# A nanobody at the helix and strand face of SRP19

The nanobody studied here covered a mixed surface on SRP19 from a *Candidatus* Lokiarchaeota archaeon, comprising a helix, neighbouring strands and the loops around them.

Target sequence: MRKKPGIRIIWPQYFDSERSWKMGRRLPEDIAIPLPTADELMQAAISLGYDAYVNPMVKYPKTWWDPPGCLLIDTMGQKKRKVMEKLVEKVVVIRKQKAKEQAAAKKKKKRKKRK

Starting nanobody: QVQLQESGGGLVQAGGSLRLSCAASGRTISDINTGWFRQAPGKEREFVAAIYARSSITKYVDSVKGRFTISRDNSKNTVYLEMNSLKPEDTAVYYCGALEPGDIRISRVEEINYWGQGTQVTVSS

Modelled complex:
Amino acid sequence: MRKKPGIRIIWPQYFDSERSWKMGRRLPEDIAIPLPTADELMQAAISLGYDAYVNPMVKYPKTWWDPPGCLLIDTMGQKKRKVMEKLVEKVVVIRKQKAKEQAAAKKKKKRKKRK
Amino acid sequence: QVQLQESGGGLVQAGGSLRLSCAASGRTISDINTGWFRQAPGKEREFVAAIYARSSITKYVDSVKGRFTISRDNSKNTVYLEMNSLKPEDTAVYYCGALEPGDIRISRVEEINYWGQGTQVTVSS
Repeated sequence: MRKKPGIRIIWPQYFDSERSWKMGRRLPEDIAIPLPTADELMQAAISLGYDAYVNPMVKYPKTWWDPPGCLLIDTMGQKKRKVMEKLVEKVVVIRKQKAKEQAAAKKKKKRKKRK
Repeated sequence: QVQLQESGGGLVQAGGSLRLSCAASGRTISDINTGWFRQAPGKEREFVAAIYARSSITKYVDSVKGRFTISRDNSKNTVYLEMNSLKPEDTAVYYCGALEPGDIRISRVEEINYWGQGTQVTVSS
């Protein structure tokens, strides 16, 4: 169908602290994150109240050799840069929570092995 | 082209529980954004909950958070709404709604491509 107003494509490459502006980063290095994925961006978007969809097969043209995937997001009239800033903040929170859960699981395994 | 058929509605006392089912045919339900909606008498149809394509990620309207759970069983091509702690305000006809693959605005009633026939839920005090 025709493109719809307020739907934007957001590439994981935009967020990647491990790549240069030339290679697709669109956020300053100090707020960017290493190795972002479309799935992480999807989880962040829904947590913030946006509707979203991962298109898993499309490739970022500048870096066609990277793993494929992008996020389609309903920005609800917000500017793309503002949405991207909210997304990266949320991904950081999601990653911290996962790290806590993994640390707790590892501590339980270590206590079992002491015997 | 997807056909949706709801079931599981009924009359229940306040504080009770119901599970609604939405059986889909003509398309694999896990490939599309799907949701539950409701329409109380004299009111417009409103978004209740969504489950997103190829994921277990869900979204709820604030008034049902913590009480309702949307889920999907891919083997039965069916989406569920588990409703707990029901209140008289939850009384409505409940509809399953779905989008075409690649369409994303599941929480916007006016964007829904496919609707079921609806199932009545009545919560008495």

Numbering is sequential along each chain and follows no antibody scheme. All structures and binding outcomes were computed, and none was measured.

Initially, the nanobody's CDR2 loop lay against the target's helical residues M42, Q43 and I46, while CDR3 reached strand residues including I7, L72 and D74. Both loops met the target's D51. Each trial mutated the nanobody and was compared with the parent sequence, the best design up to that point.

## The D51 loop and adjoining strands

With Y to Q at position 52 and I to F at position 106, the nanobody was predicted to grip far less well. In CDR2, Y52 had rested on the target's M42, I46 and D51 and hydrogen-bonded to D51, which CDR3's I106 also bonded through its backbone. No reliable complex emerged, and the two effects could not be separated.

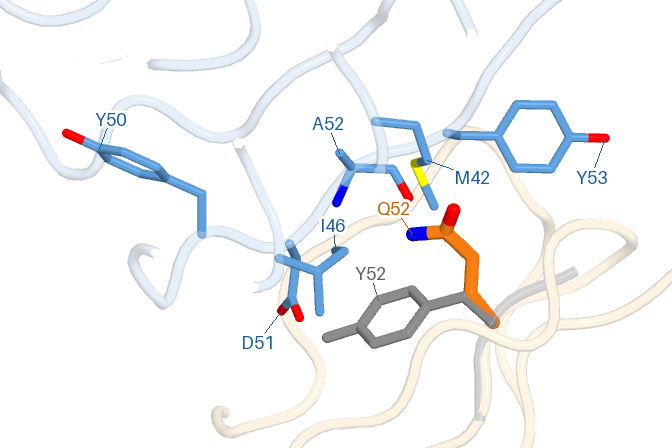
Y to Q at position 52, overlaid on the parent pose near target M42, I46 and D51, with the old side chain gray, the new one orange and target residues blue. Here and below, any dashes link polar atoms that lie close in one sampled model; the discussion ignores those that don't recur across predictions.

The variant with I to S at position 104 was predicted to bind worse and was dropped. This CDR3 isoleucine had packed against the target's I7, A52, Y53, L72, I73 and D74. In a different pose, serine touched target I46 and hydrogen-bonded to the backbone of Y50 and A52. A small polar group probably made a poor substitute on the largely hydrophobic strand patch.

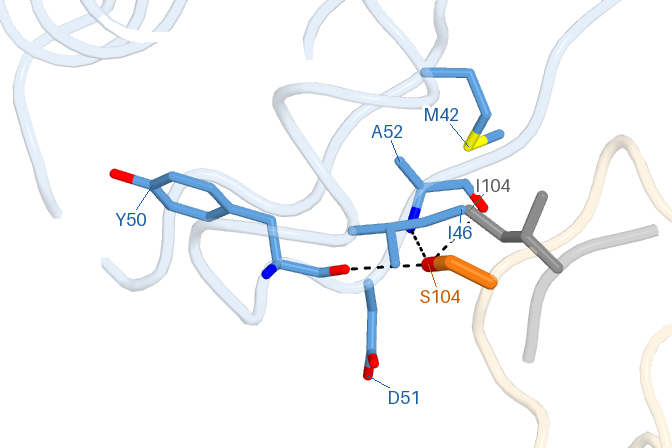
I to S at position 104, with the parent overlaid on the new pose near target I46, Y50 and A52.

Together, D to Y at position 103 and R to G at position 108 amounted to a large predicted setback. Within CDR3, D103 had only grazed target Y53, whereas R108 had formed a salt bridge with target D74. The model could not place the variant reliably, and neither mutation could be singled out.

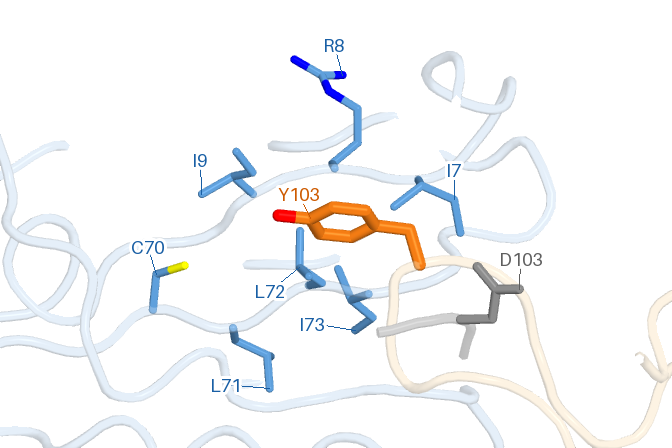
D to Y at position 103, overlaid on the parent pose near target I7, L72 and I73.

As for I to F at position 104, predicted binding stayed about where it was, and the parent was retained. Phenylalanine covered much the same patch, trading target D74 for D51, which suggested room for a larger hydrophobic group. Elsewhere, binder Y52 and A53 lost some packing, R105 approached the like-charged target K4, and E111 lost its salt bridge to that lysine.

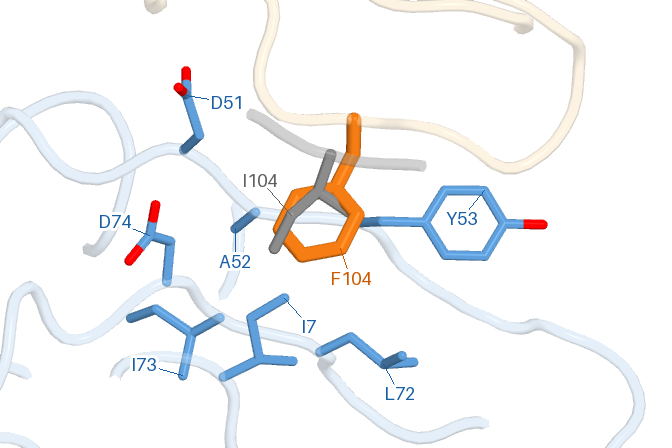
I to F at position 104, beside target I7, D51, Y53 and L72.

Given E to L at position 111, the model expected greatly diminished binding and found no dependable pose. Leucine could not replace this CDR3 glutamate's salt bridge with target K4. The preceding trial had lost that bridge without a net penalty, however, so the contact alone did not explain the result.

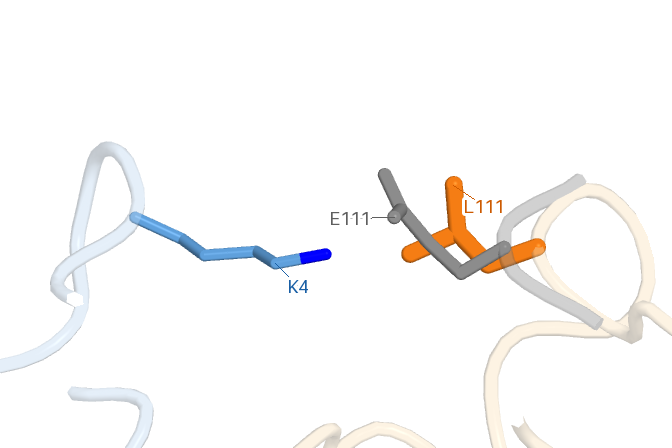
E to L at position 111, beside target K4.

Combining G to L at position 102 with S to P at position 107 was strongly unfavorable for predicted binding. In CDR3, G102 had brushed target Y53, and S107 had hydrogen-bonded to target D51 through backbone and side chain. Proline lacks both the amide hydrogen and the hydroxyl, while leucine restricts a flexible position. Either could have accounted for the absence of a reliable pose.

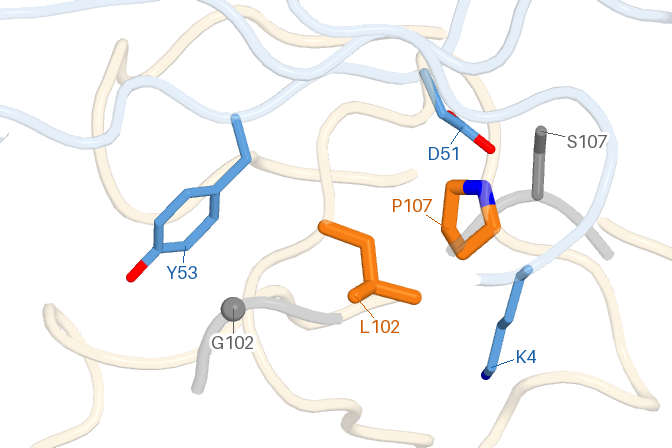
G to L at position 102 and S to P at position 107, overlaid on the parent pose near target K4, D51 and Y53.

## The helix and the margins of the site

With I to F at position 29 and I to V at position 57, the nanobody was predicted to grip better, and this became the parent sequence. Neither residue at CDR1 position 29 made steady target contact. In CDR2, the shorter V57 kept target Q43 and I46 but left M42, while binder I104 shifted from target I73 and D74 toward D51. These contacts did not explain the gain, and neither mutation could be credited alone.

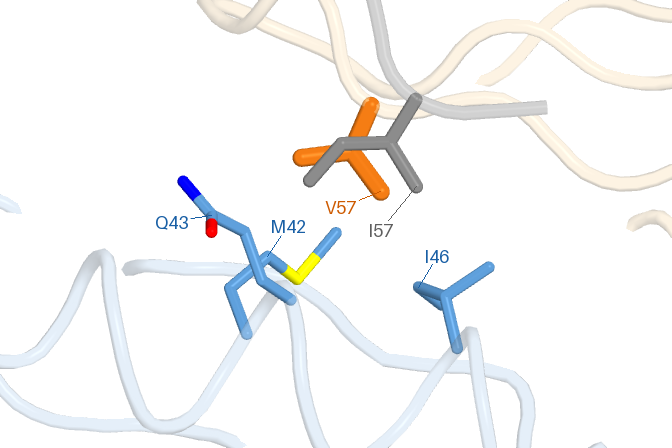
I to V at position 57, beside target M42, Q43 and I46.

The variant with D to Y at position 103, now without a partner mutation, was expected to bind worse and was set aside. Aspartate had lightly touched target K4 and Y53, whereas tyrosine packed on target M1. Binder I104 regained I73 and D74, but R54 and K59 lost packing on target Y53 and I46, respectively. Removing a negative charge near K4 may have contributed.

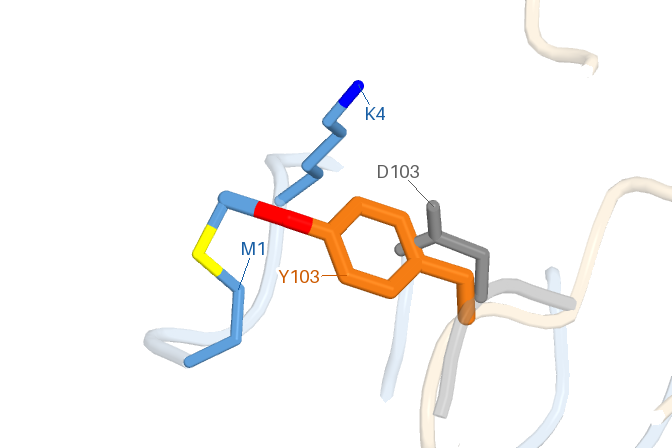
D to Y at position 103, beside target M1 and K4.

In sum, Y to S at position 52 was a severe predicted setback, leaving no trustworthy pose. Serine retained a hydroxyl but was presumably too short to cover target M42 and I46 while bonding to D51, as the tyrosine had done.

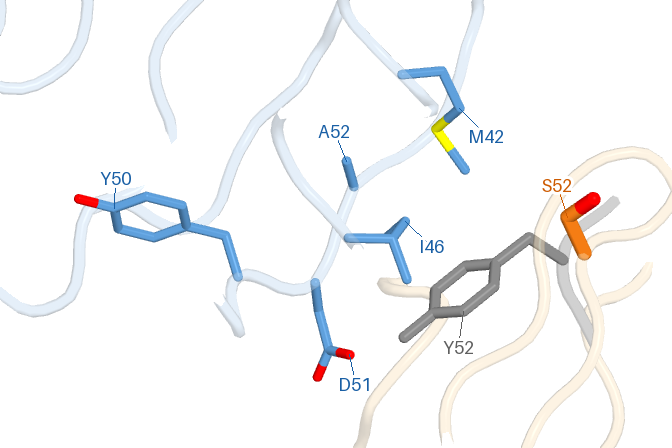
Y to S at position 52, overlaid on the parent pose near target M42, I46 and D51.

Turning to K to Y at position 59, predicted binding became much worse, again without a settled complex. This CDR2 lysine had packed on target I46 and G49, hydrogen-bonded to the G49 backbone and formed a salt bridge with D51. A rigid, neutral ring was probably unable to serve the same partners.

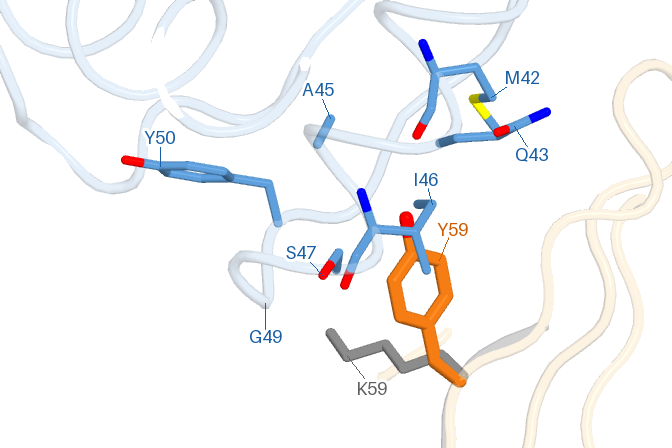
K to Y at position 59, overlaid on the parent pose near target I46, G49 and Y50.

Given N to F at position 33 and G to L at position 102, much weaker binding was expected, and no reliable pose appeared. Phenylalanine could not reproduce the hydrogen bond from CDR1's N33 to the backbone of target A52, and leucine added bulk near target Y53. Their contributions remained unresolved.

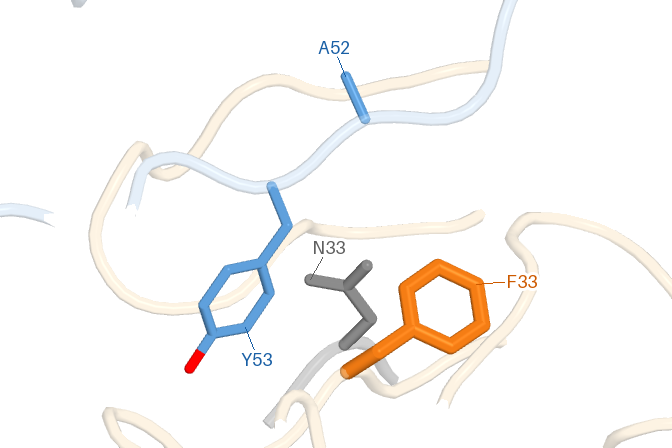
N to F at position 33, overlaid on the parent pose near target A52 and Y53.

## The strand face and its borders

Changing R to N at position 108 was neutral for predicted binding and was not carried forward. The salt bridge with target D74 gave way to a faint contact with target D51. That bridge appeared dispensable, perhaps because binder R105 also paired with D74.

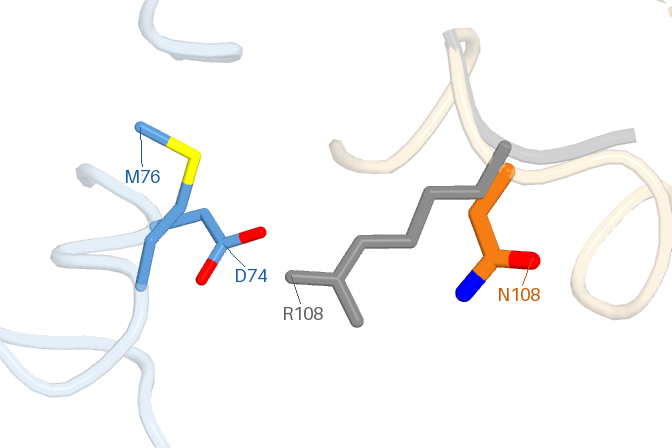
R to N at position 108, beside target D74 and M76.

With I to V at position 104, the modelled grip improved, giving a new parent sequence. Valine kept target I7, D51, A52 and L72 but released Y53, and binder K59 stopped packing on target I46. A compact hydrophobic group may have seated more easily, although the lost contacts did not themselves explain the gain.

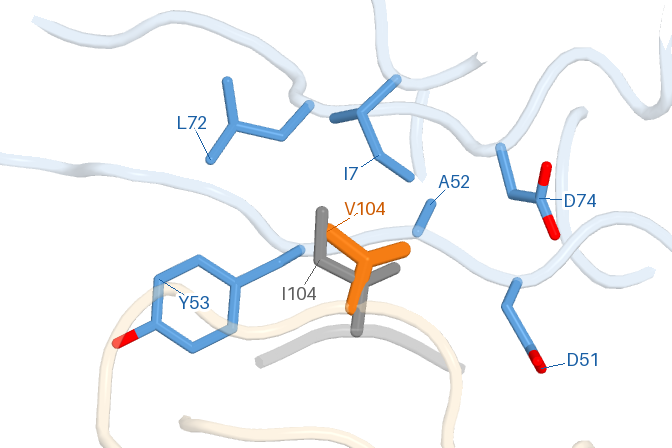
I to V at position 104, beside target I7, D51, A52 and L72.

The variant with A to I at position 53 was predicted to bind far worse and was discarded. Both side chains packed on target Y53, but the adjacent CDR2 residue R54 lost its hydrogen bonds to that tyrosine and to the target V54 backbone, packing on V54 instead. The added bulk may have displaced the loop.

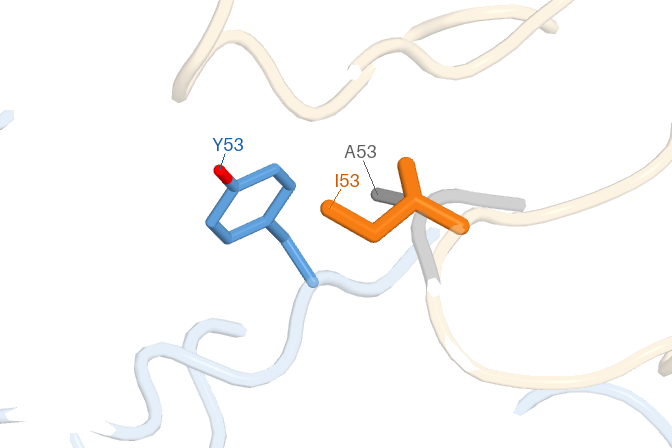
A to I at position 53, beside target Y53.

The mutation V to H at position 104 proved a major predicted setback, with no credible pose. Valine had sat against target I7, D51, A52 and L72. Because phenylalanine had been tolerated here and serine had not, histidine's polarity seemed a likelier cause than its size.

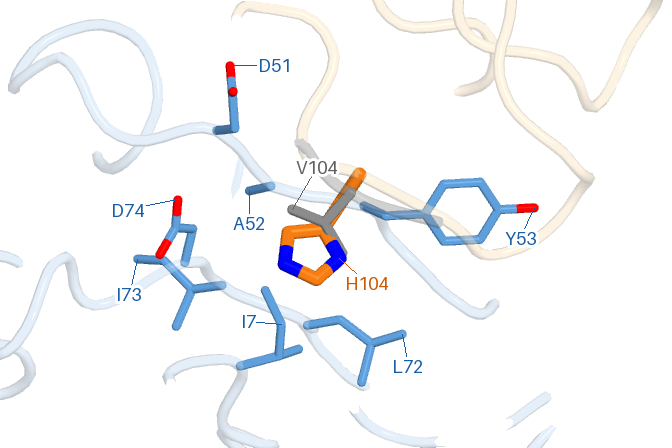
V to H at position 104, overlaid on the parent pose near target I7, A52 and L72.

For N to Q at position 33 with R to K at position 105, computed binding fell sharply and the pose became uncertain. Binder N33 had bonded to the target A52 backbone. In CDR3, R105 had bonded to the target P5 backbone, packed on I7 and D74, and formed a salt bridge with D74. Both mutations conserved chemical character, suggesting that exact geometry mattered for at least one.

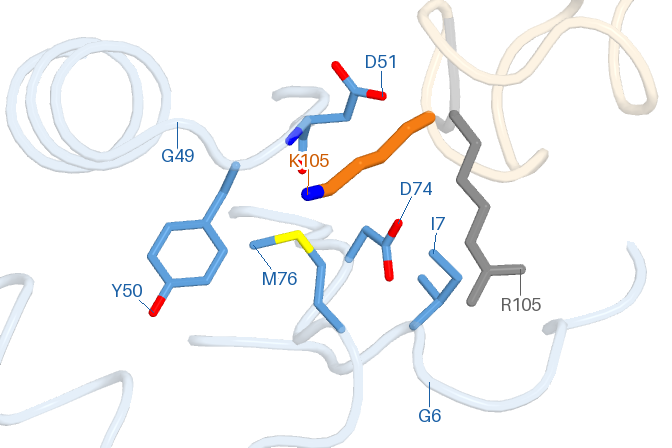
R to K at position 105, overlaid on the parent pose near target G6, I7 and D74.

Given R to N at position 54, the model expected improved binding, and the mutation was kept. Asparagine gave up arginine's hydrogen bond to target Y53, preserved the bond to the V54 backbone and the packing on P56, and added packing on V54. Binder K59 regained target I46 and bonded to the Y50 backbone. The shorter polar side chain may have let CDR2 settle closer.

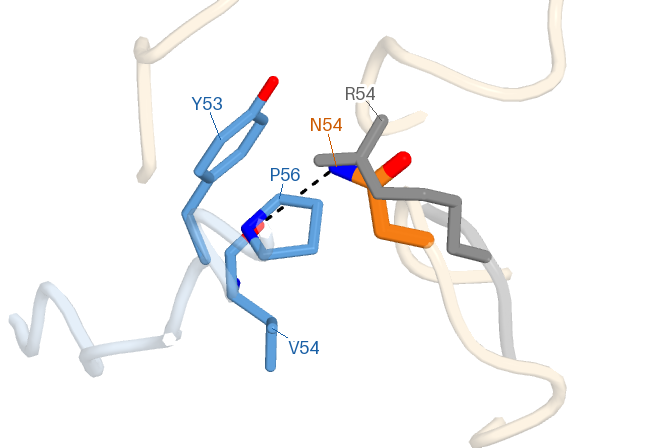
R to N at position 54, beside target Y53, V54 and P56.

## The interface as a whole

The best design carried F29, N54, V57 and V104. Its predicted binding was far better than that of the starting nanobody, and its interface was modelled with confidence.

Final nanobody: QVQLQESGGGLVQAGGSLRLSCAASGRTFSDINTGWFRQAPGKEREFVAAIYANSSVTKYVDSVKGRFTISRDNSKNTVYLEMNSLKPEDTAVYYCGALEPGDVRISRVEEINYWGQGTQVTVSS

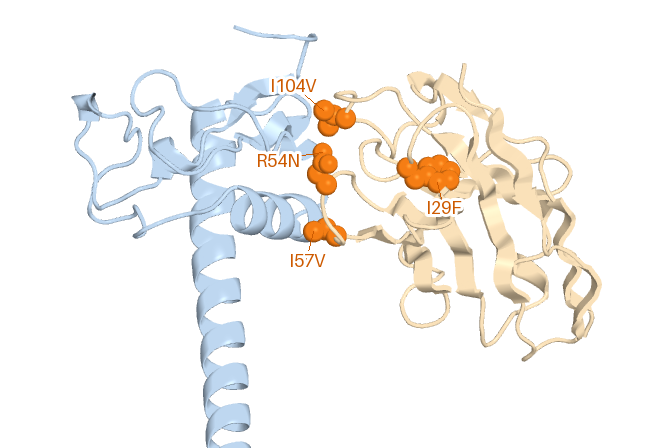
The final complex, with the target pale blue, the binder pale orange and side chains that differ from the start shown as orange spheres.

The predictions favored a binder that surrounded target D51 with hydrogen-bond donors and a positive charge, supplied by Y52, K59, the I106 backbone and S107. Binder Y52 and V57 covered the helix, while position 104 needed a nonpolar side chain against target I7 and L72, with valine faring best. A small residue suited binder position 53, and asparagine suited position 54. Binder N33 and R105 held the target backbone throughout the parent series, though neither was tested alone, and the charge at 108 appeared optional.

The predictions argued against polar residues at binder position 104, bulk at 53, removal of the ring at 52, and exchange of the charged K59, D103 or E111 for large uncharged side chains.